# A minibinder against a Bacillota tetratricopeptide repeat protein

The surface this binder covers is a hydrophobic patch on one target helix, edged by charged side chains. It is flanked by a glycine-rich stretch and by the loop at the C-terminal end of the chain shown. The target is a tetratricopeptide repeat protein from Bacillota, possibly a single domain of it.

Target sequence: MELFSKKKNEEVAIDELTLQIKAKLDELAEKGSQLEEEEQYEEAIQVWKEALSLIPEPQQFYSETMWFLAAIGDIYFQKRQYEKAHECFDKARGNLSGEGYGNPFVMLRLGECCLEIGDEKNATEYLLRAYMFEGKEIFEPDEDGNDDGKKYFDYLRTHVENIE

Starting binder, 69 residues: MTKEQFTKIFAEVFGYQNKSTKVGRDLLEVDPKDILYFDEEYDDEEDKELKKEFKEDTKKLMKKYFGEN

Modelled complex:
């Protein structure tokens, strides 16, 4: 079995470049999270947009793209800027890694945004997907006791029969 | 929501929850009718059990949400 000395040299060079990008993305993710905790929301968004700019085209091939879009989208969602949030979460859904449709949080937020902008067909589908993944618990009050999820669970219950 | 739309959504959720298996990956790639009604071709015991589970859960959900037996 031939083992690979030329492939190792190429992997080392690739790993160093990839490692540098990953380290910077991790730094910017943490910086944005710190800004968000300090309620510096626009600054957090700008930091995470900088992170997105470092991801190679086509960005849709990288799961990191989905994560930063979801982070930005959640700030817009919390600020009730539902059209901007919807744009972020819809891009996260369409990420070519295939993980957007498999991510319960992305499905929840996208469904909630769809309802707020009047897209009831997609709202019902995405909220149902979130429910199928995690049950009613994904709609329960957040860590601060905010019960905003109740509105969306009630909506789902009236549009899909026998949701418990 | 139509029965077909509901089944597609459930199939995709089930597929993502089991994407390490051939059944899970198939549910993400093919029409679930091909798995429900016409295709019993898995060799792996885990895949056979998951397909059985998918078919039984789909039947229960159809009964619950659409009144089918």
């Amino acid at each position: 079995m031939e083992l690979f000395s030329k492939k190792k040299n190429e992997e080392v060079a690739i790993d160093e470049l990839t490692l540098q990008i990953k380290a910077k993305l991790d730094e910017l993710a943490e910086k944005g999270s710190q800004l968000e905790e300090e309620e510096q929301y626009e600054e957090a968004i700008q930091v995470w947009k900088e992170a997105l700019s470092l991801i190679p085209e086509p960005q849709q091939f990288y799961s990191e793209t989905m994560w930063f879009l979801a982070a930005i989208g959640d700030i817009y969602f919390q600020k009730r800027q539902y059209e901007k949030a919807h744009e972020c979460f819809d891009k996260a859904r369409g990420n070519l890694s295939g993980e957007g449709y498999g991510n319960p949080f992305v499905m929840l937020r996208l469904g909630e945004c769809c309802l707020e902008i009047g897209d009831e067909k997609n709202a019902t589908e995405y909220l149902l997907r979130a429910y199928m993944f995690e049950g009613k618990e994904i709609f329960e009050p957040d860590e601060d006791g905010n019960d905003d999820g109740k509105k969306y669970f009630d909506y789902l219950r009236t549009h899909v029969e026998n949701i418990e | 929501m139509t029965k077909e739309q509901f089944t597609k959504i459930f199939a995709e959720v089930f597929g993502y929850q089991n994407k390490s298996t051939k059944v899970g990956r198939d549910l993400l790639e093919v029409d679930p009718k091909d798995i429900l009604y016409f295709d019993e071709e898995y060799d792996d015991e885990e895949d056979k059990e998951l397909k059985k589970e998918f078919k039984e859960d789909t039947k229960k959900l159809m009964k619950k949400y659409f009144g089918e037996n």

All the complexes are computer models, and the binding outcomes are predicted from them rather than measured.

In the starting model, binder helix 1 lays F6, I9, F10, V13 and Q17 across target L128, M132 and F133. Binder E12 forms a salt bridge with target R129, while binder Y16 reaches the glycine-rich stretch around target G98. From helix 3, K64 and Y65 meet the target's C-terminal loop. A script chooses the edits, and each trial is built on the best design so far and compared with it.

## The hydrophobic patch and its surroundings

Trial 1 is V30N, and incorporating it is predicted to leave affinity about the same. Position 30 lies in a binder loop, where neither valine nor asparagine keeps any contact with the target, which probably explains the indifference to polarity. The edit is not kept.

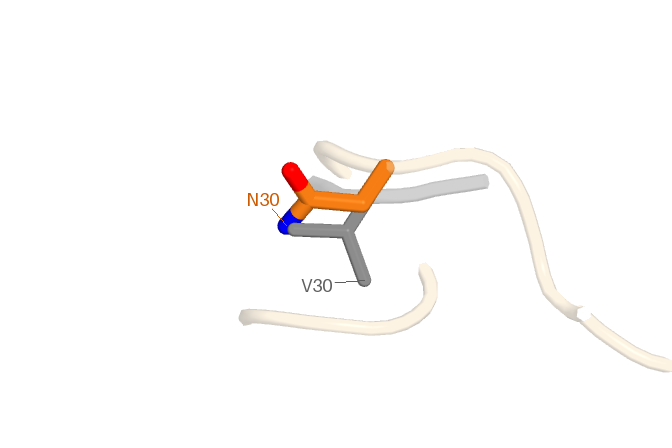
V30N, with no target residue near enough to draw; in the close-ups, old side chains are gray, new ones orange and target residues blue. Only one of the repeated predictions is pictured each time, with dashes for its possible hydrogen bonds; the text counts only contacts that most of the models share.

In trial 2, the predicted effect of V13F on binding is strongly negative. V13 sits in helix 1 against target R129, M132 and F133, and with phenylalanine there the binder has no reliable placement. My reading is that a space suited to valine cannot take an aromatic ring without pushing the helices apart. Valine stays.

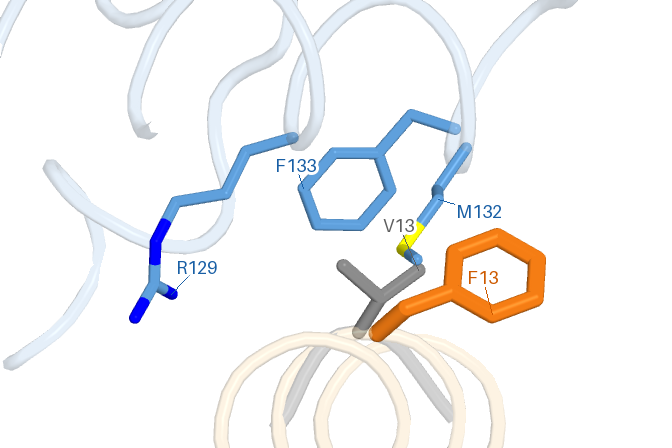
V13F laid onto the earlier design's pose, with target R129, M132 and F133.

The F6I and Q17M mutant of trial 3 is expected to bind far less avidly than the best design so far. Binder F6 covers target L128 and M132, and Q17, further along helix 1, leans on target F133. The variant's position is uncertain. Isoleucine may be too short to replace the ring, but methionine also removes a polar amide, and the two effects cannot be separated. Both edits are dropped.

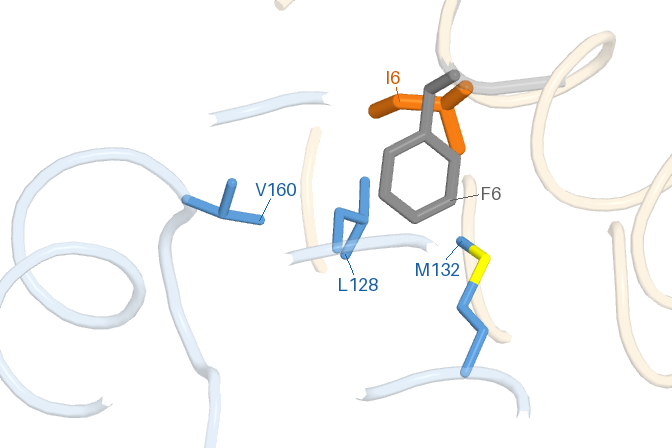
F6I superposed on the earlier pose, with target L128, M132 and V160.

Incorporating I9V and K64H, in trial 4, is predicted to make little difference to affinity. Valine, one carbon smaller, keeps isoleucine's contacts with target E125, L128, R129 and M132. In helix 3, histidine preserves the hydrogen bond from the binder backbone to target N162, rests against that residue and adds a bond to its backbone. These extra contacts bring no evident net gain, so the starting design stands.

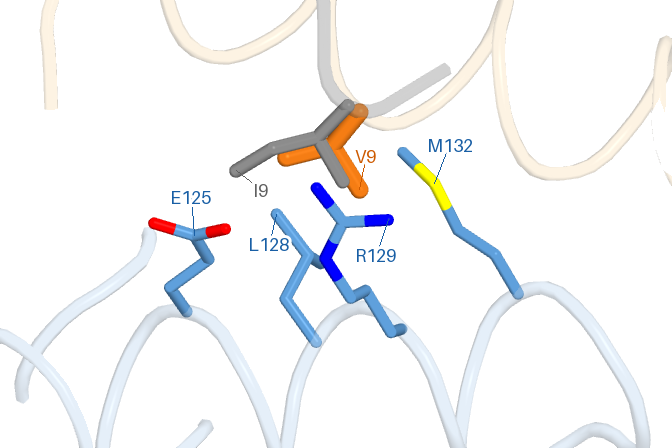
I9V among target E125, L128, R129 and M132.

## The glycine-rich stretch and the C-terminal loop

Trial 5 pairs Y16L with K64D, and the computed effect on binding is strongly negative. Binder Y16 hydrogen-bonds to the backbone of target G98 and lies against G98, Y101, G102 and F133. Glycines leave backbone exposed, which suits a flat ring with a polar tip, and leucine offers neither feature. Aspartate meanwhile puts negative charge near an acidic target loop. Either edit could explain why the variant finds no convincing pose, and neither is kept.

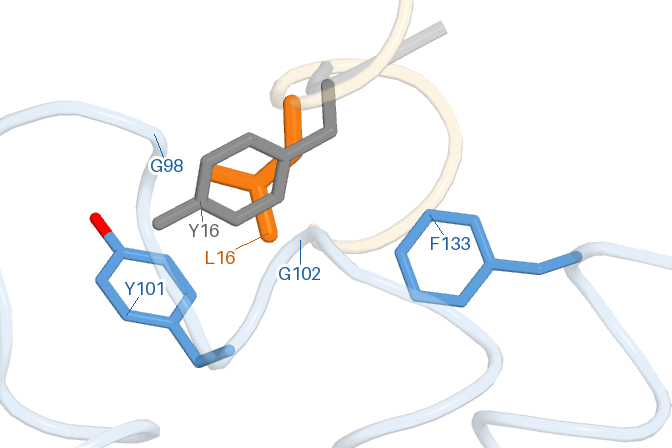
Y16L with target G98, Y101, G102 and F133.

The Y16N and Q17T mutant of trial 6 is predicted to bind much more weakly than the best design so far. Both original residues touch target F133, and both replacements are shorter. Asparagine can hydrogen-bond, but probably cannot reach target G98 as tyrosine does. The model is too uncertain to show new contacts, and the pair is discarded.

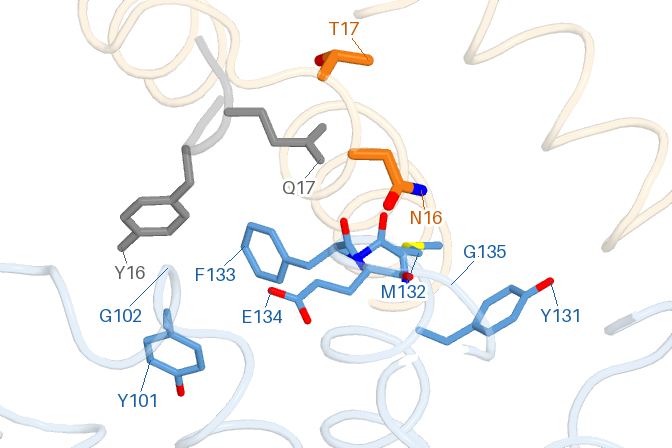
Y16N and Q17T laid onto the earlier pose, with target Y101, G102 and Y131 through G135.

In trial 7, incorporating Q17L and Y65H is expected to reduce affinity sharply. Binder Y65 lies along target E161, N162 and I163, and the smaller, more polar histidine may cover that loop poorly. Leucine also removes the amide beside target F133. With two parts of the interface changed and no dependable pose, the cause stays open. Neither edit goes forward.

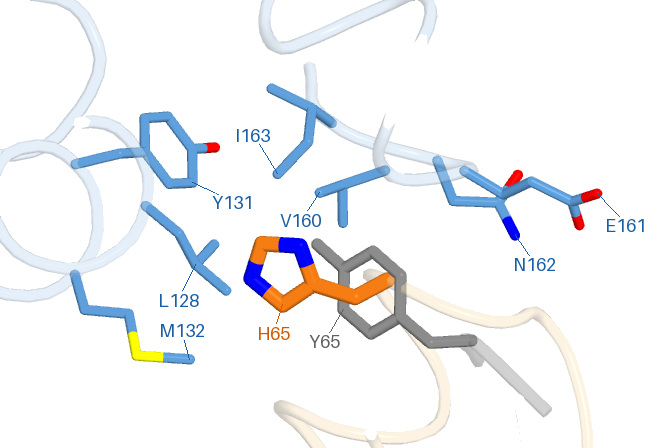
Y65H superposed on the earlier pose, with target L128, Y131, M132 and V160 through I163.

Trial 8 is K64R alone, and its predicted effect on binding is positive. The hydrogen bond from the binder backbone to target N162 survives, and arginine now rests against target E164. Its long, positively charged side chain plausibly suits this acidic end of the target, although the model shows packing and no salt bridge. The K64R variant becomes the best design so far.

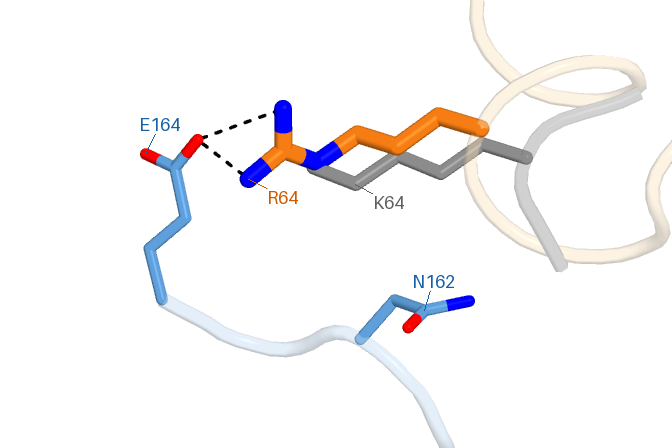
K64R beside target N162 and E164.

## Along helix 1, from the charged rim to target F133

The E12R and Y65W mutant of trial 9 is expected to bind far less avidly than the best design so far. E12R replaces the salt-bridge partner of target R129 with a like charge. Y65W puts a larger ring where tyrosine meets target N162 and I163. Repulsion and crowding are both plausible, but the binder cannot be placed well enough to tell. Both edits are rejected.

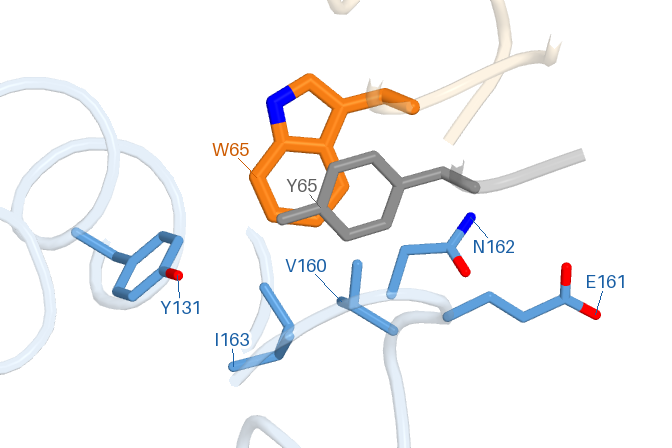
Y65W with target Y131 and V160 through I163.

Incorporating Q5F and E12F, in trial 10, is predicted to cut affinity severely. Binder Q5, early in helix 1, has no lasting target contact to lose, whereas E12F gives up the carboxylate that pairs with target R129. I suspect that loss, though a new ring at position 5 could also disturb docking. No trustworthy pose emerges, and the edits are dropped.

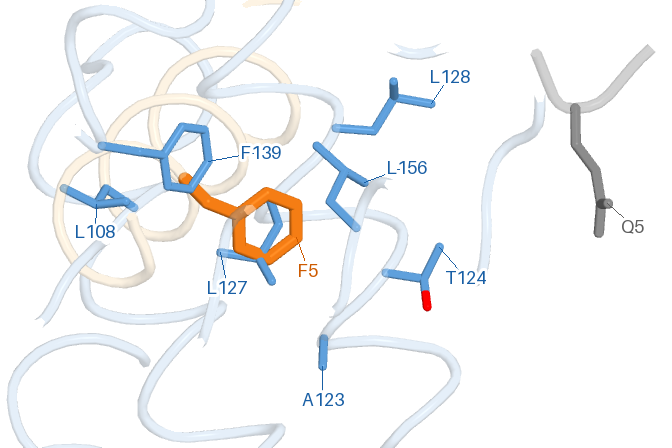
Q5F laid onto the earlier pose, with target residues including A123, T124, L127 and L128.

Trial 11 combines F6I with Y16Q, and the modelled effect on binding is strongly negative. Helix 1 loses two aromatic rings, one over target L128 and M132, the other against target Y101, G102 and F133. The variant has no well-defined placement, perhaps because the helix loses its grip at both ends. Neither edit is retained.

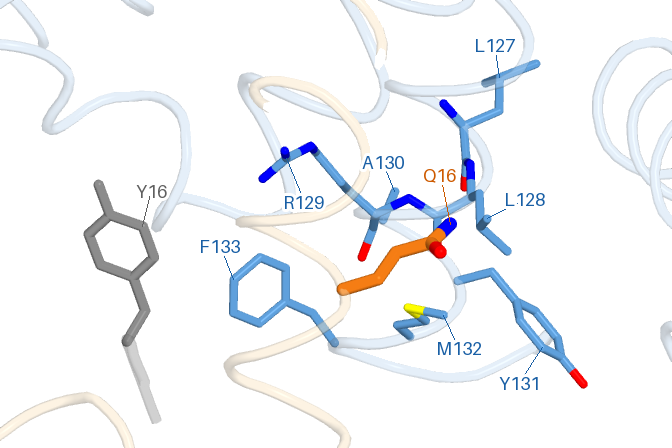
Y16Q superposed on the earlier pose, with target L127 through F133.

The Y16Q and Q17V mutant of trial 12 is predicted to bind far less tightly than the best design so far. Glutamine keeps a polar tip at position 16 but lacks tyrosine's broad face. Valine shortens the side chain next to target F133 and is less comfortable in a helix. These are only inferences, since the pose is unresolved, and the K64R design stands.

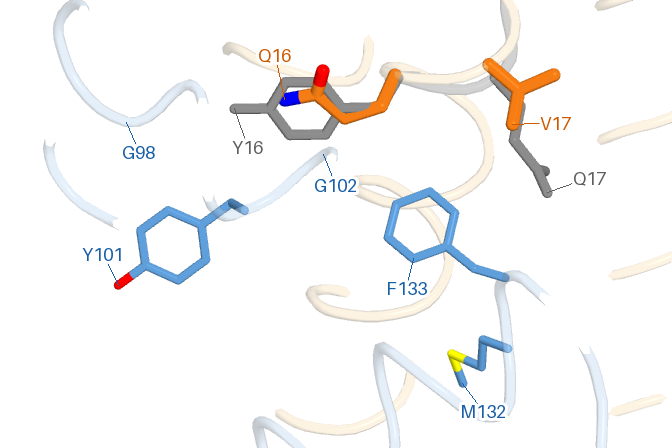
Y16Q and Q17V laid onto the earlier pose, with target G98, Y101, G102, M132 and F133.

In trial 13, incorporating Q5E and R64K is predicted to boost affinity. The new glutamate just grazes target K121. The restored lysine keeps the backbone hydrogen bond to target N162 but gives up the contact with E164, and elsewhere binder K19 gains a salt bridge with target E99.

Because R64K undoes trial 8, this variant is simply the starting design plus Q5E. It outranks a design that already outranked the start, so the gain over the start belongs to Q5E, perhaps through attraction to target K121. Whether the reversion itself helps is untested. Both edits are carried forward.

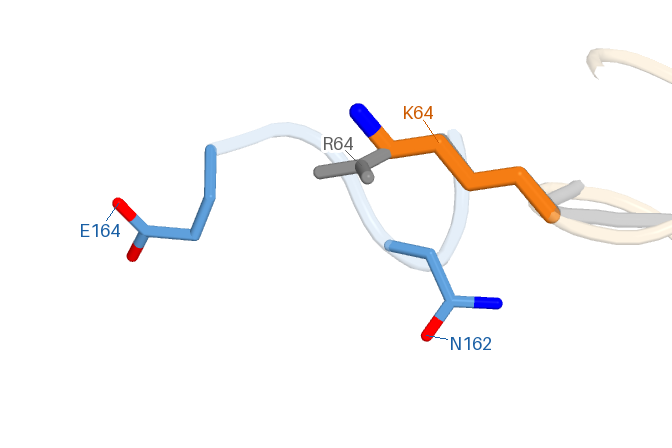
R64K beside target N162 and E164.

Trial 14 brings Q17K and E40V, and their computed effect on binding is positive. Lysine still lies against target F133 and adds a hydrogen bond to the backbone of M132. That is near the end of a target helix, where free carbonyls can welcome a positive group. Position 40, in a binder loop, makes no sustained target contact before or after, so Q17K is the likelier contributor, though it is not isolated.

Other contacts shift too. Binder E5 now forms a salt bridge with target K121, binder K19 loses its bridge to target E99, and binder K8 comes near the like-charged target R129. This variant becomes the best design so far.

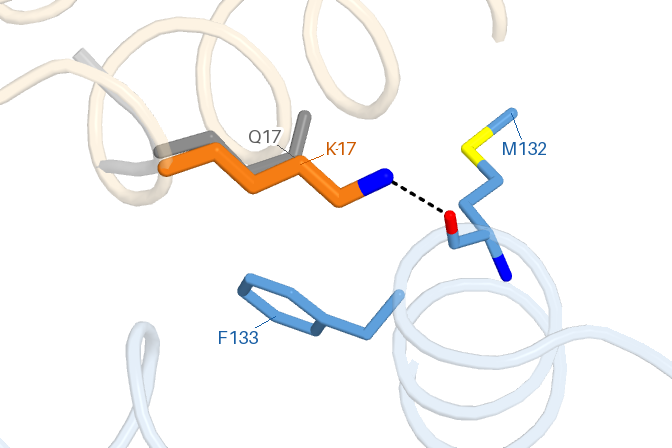
Q17K with target M132 and F133.

## The edges of the interface and beyond

The Y16F and F38Y mutant of trial 15 is expected to bind less avidly than the best design so far. Phenylalanine keeps the ring contacts with target Y101, G102 and F133 and adds one with E99, but the hydrogen bond to G98 is gone. Binder loop residue 38 has no stable target contact in either form. The missing hydroxyl is therefore the likelier cause, and the surviving ring may explain why the loss is milder than in earlier trials at position 16. Neither edit is kept.

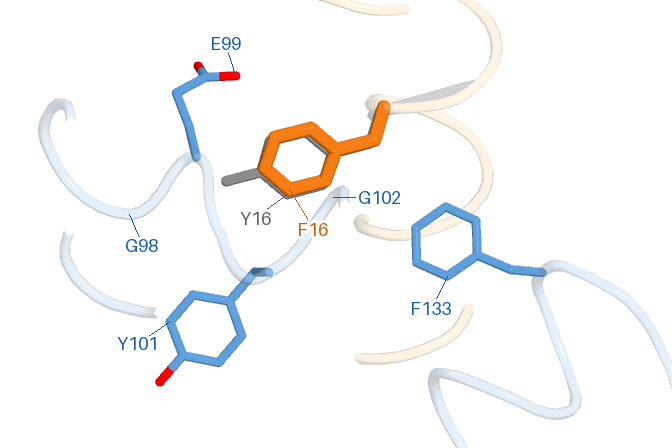
Y16F with target G98, E99, Y101, G102 and F133.

Incorporating V23I, in trial 16, is predicted to leave affinity essentially unchanged. Position 23 is in binder helix 2, and neither side chain engages the target, so the extra carbon presumably has nothing to add at the interface. Valine remains.

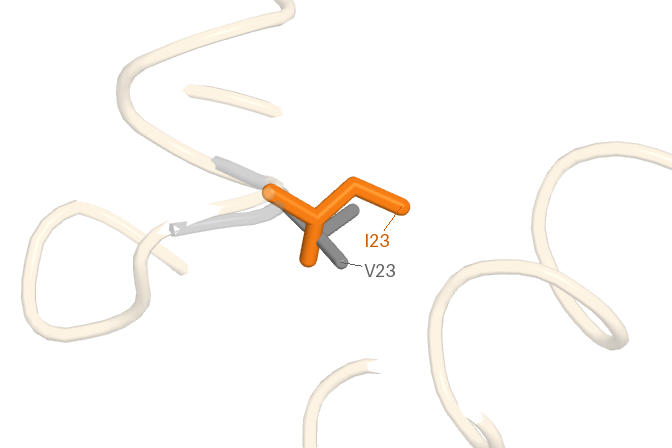
V23I, with no target residue close enough to draw.

In trial 17, the predicted effect of E5Q and K8R on binding is strongly negative. Glutamine loses the salt bridge to target K121. Arginine, a turn further along helix 1, gains one with target E125 but remains near the positive R129. The two bridges are apparently not interchangeable. This fits the value of E5 seen in trial 13, although the contacts alone do not explain so large a drop, and K8R may share the blame. Both edits are discarded.

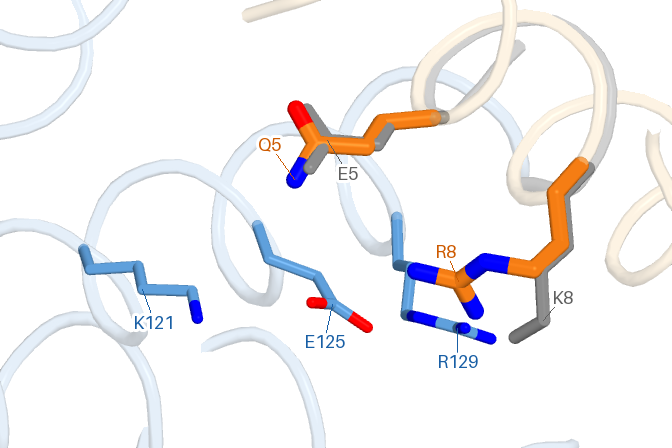
K8R and E5Q with target K121, E125 and R129.

The V13F and Y16I mutant of trial 18 is expected to bind far less avidly than the best design so far. Phenylalanine again adds bulk against target R129, M132 and F133, while isoleucine removes the ring and hydroxyl facing the glycine-rich stretch. The binder cannot be positioned reliably. V13F alone was very damaging in trial 2, so this says little about Y16I. Neither is adopted.

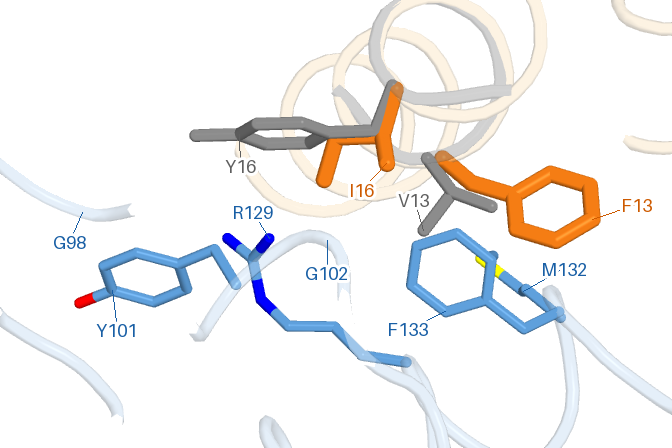
V13F and Y16I laid onto the earlier pose, with target G98, Y101, G102, R129, M132 and F133.

## The whole interface

The best design overall comes from trial 14 and differs from the start by Q5E, Q17K and E40V. It is predicted to bind far better than the starting design, and its interface is modelled with confidence.

Final sequence: MTKEEFTKIFAEVFGYKNKSTKVGRDLLEVDPKDILYFDVEYDDEEDKELKKEFKEDTKKLMKKYFGEN

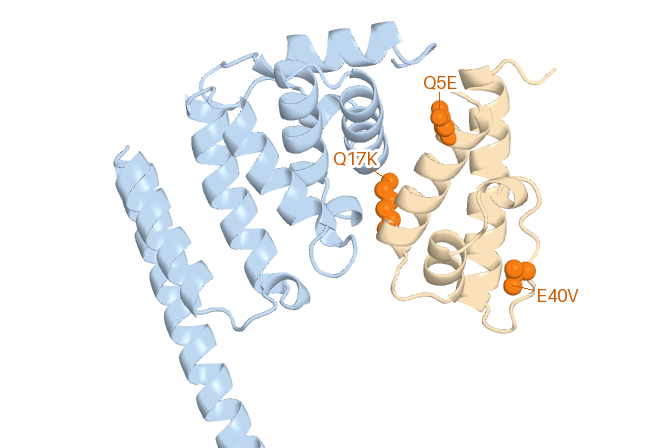
The final complex, with the target pale blue, the binder pale orange and side chains that differ from the start as orange spheres.

For this target, the predictions favor a helix that presents a hydrophobic face to target L128, M132 and F133. Here that face is binder F6, I9, F10 and a compact V13, helped by M1, and valine also appears acceptable at position 9. Binder position 16 does best as tyrosine, with a ring to cover the glycine-rich stretch and a hydroxyl to reach the backbone of target G98.

Around that core, the predictions favor glutamates at binder positions 5 and 12, opposite target K121 and R129, and probably lysine at 17 for the backbone of target M132. The target's C-terminal loop is held by binder Y65 and a basic residue at 64, where the final lysine forms a salt bridge with target E164.

The clearest thing to avoid is an aromatic ring at binder position 13. On the less direct evidence of paired edits, the predictions also argue against replacing binder F6, Y16 or Y65, or removing the negative charge at 5 or 12. The single edits away from the interface, at binder positions 23 and 30, bring no predicted benefit.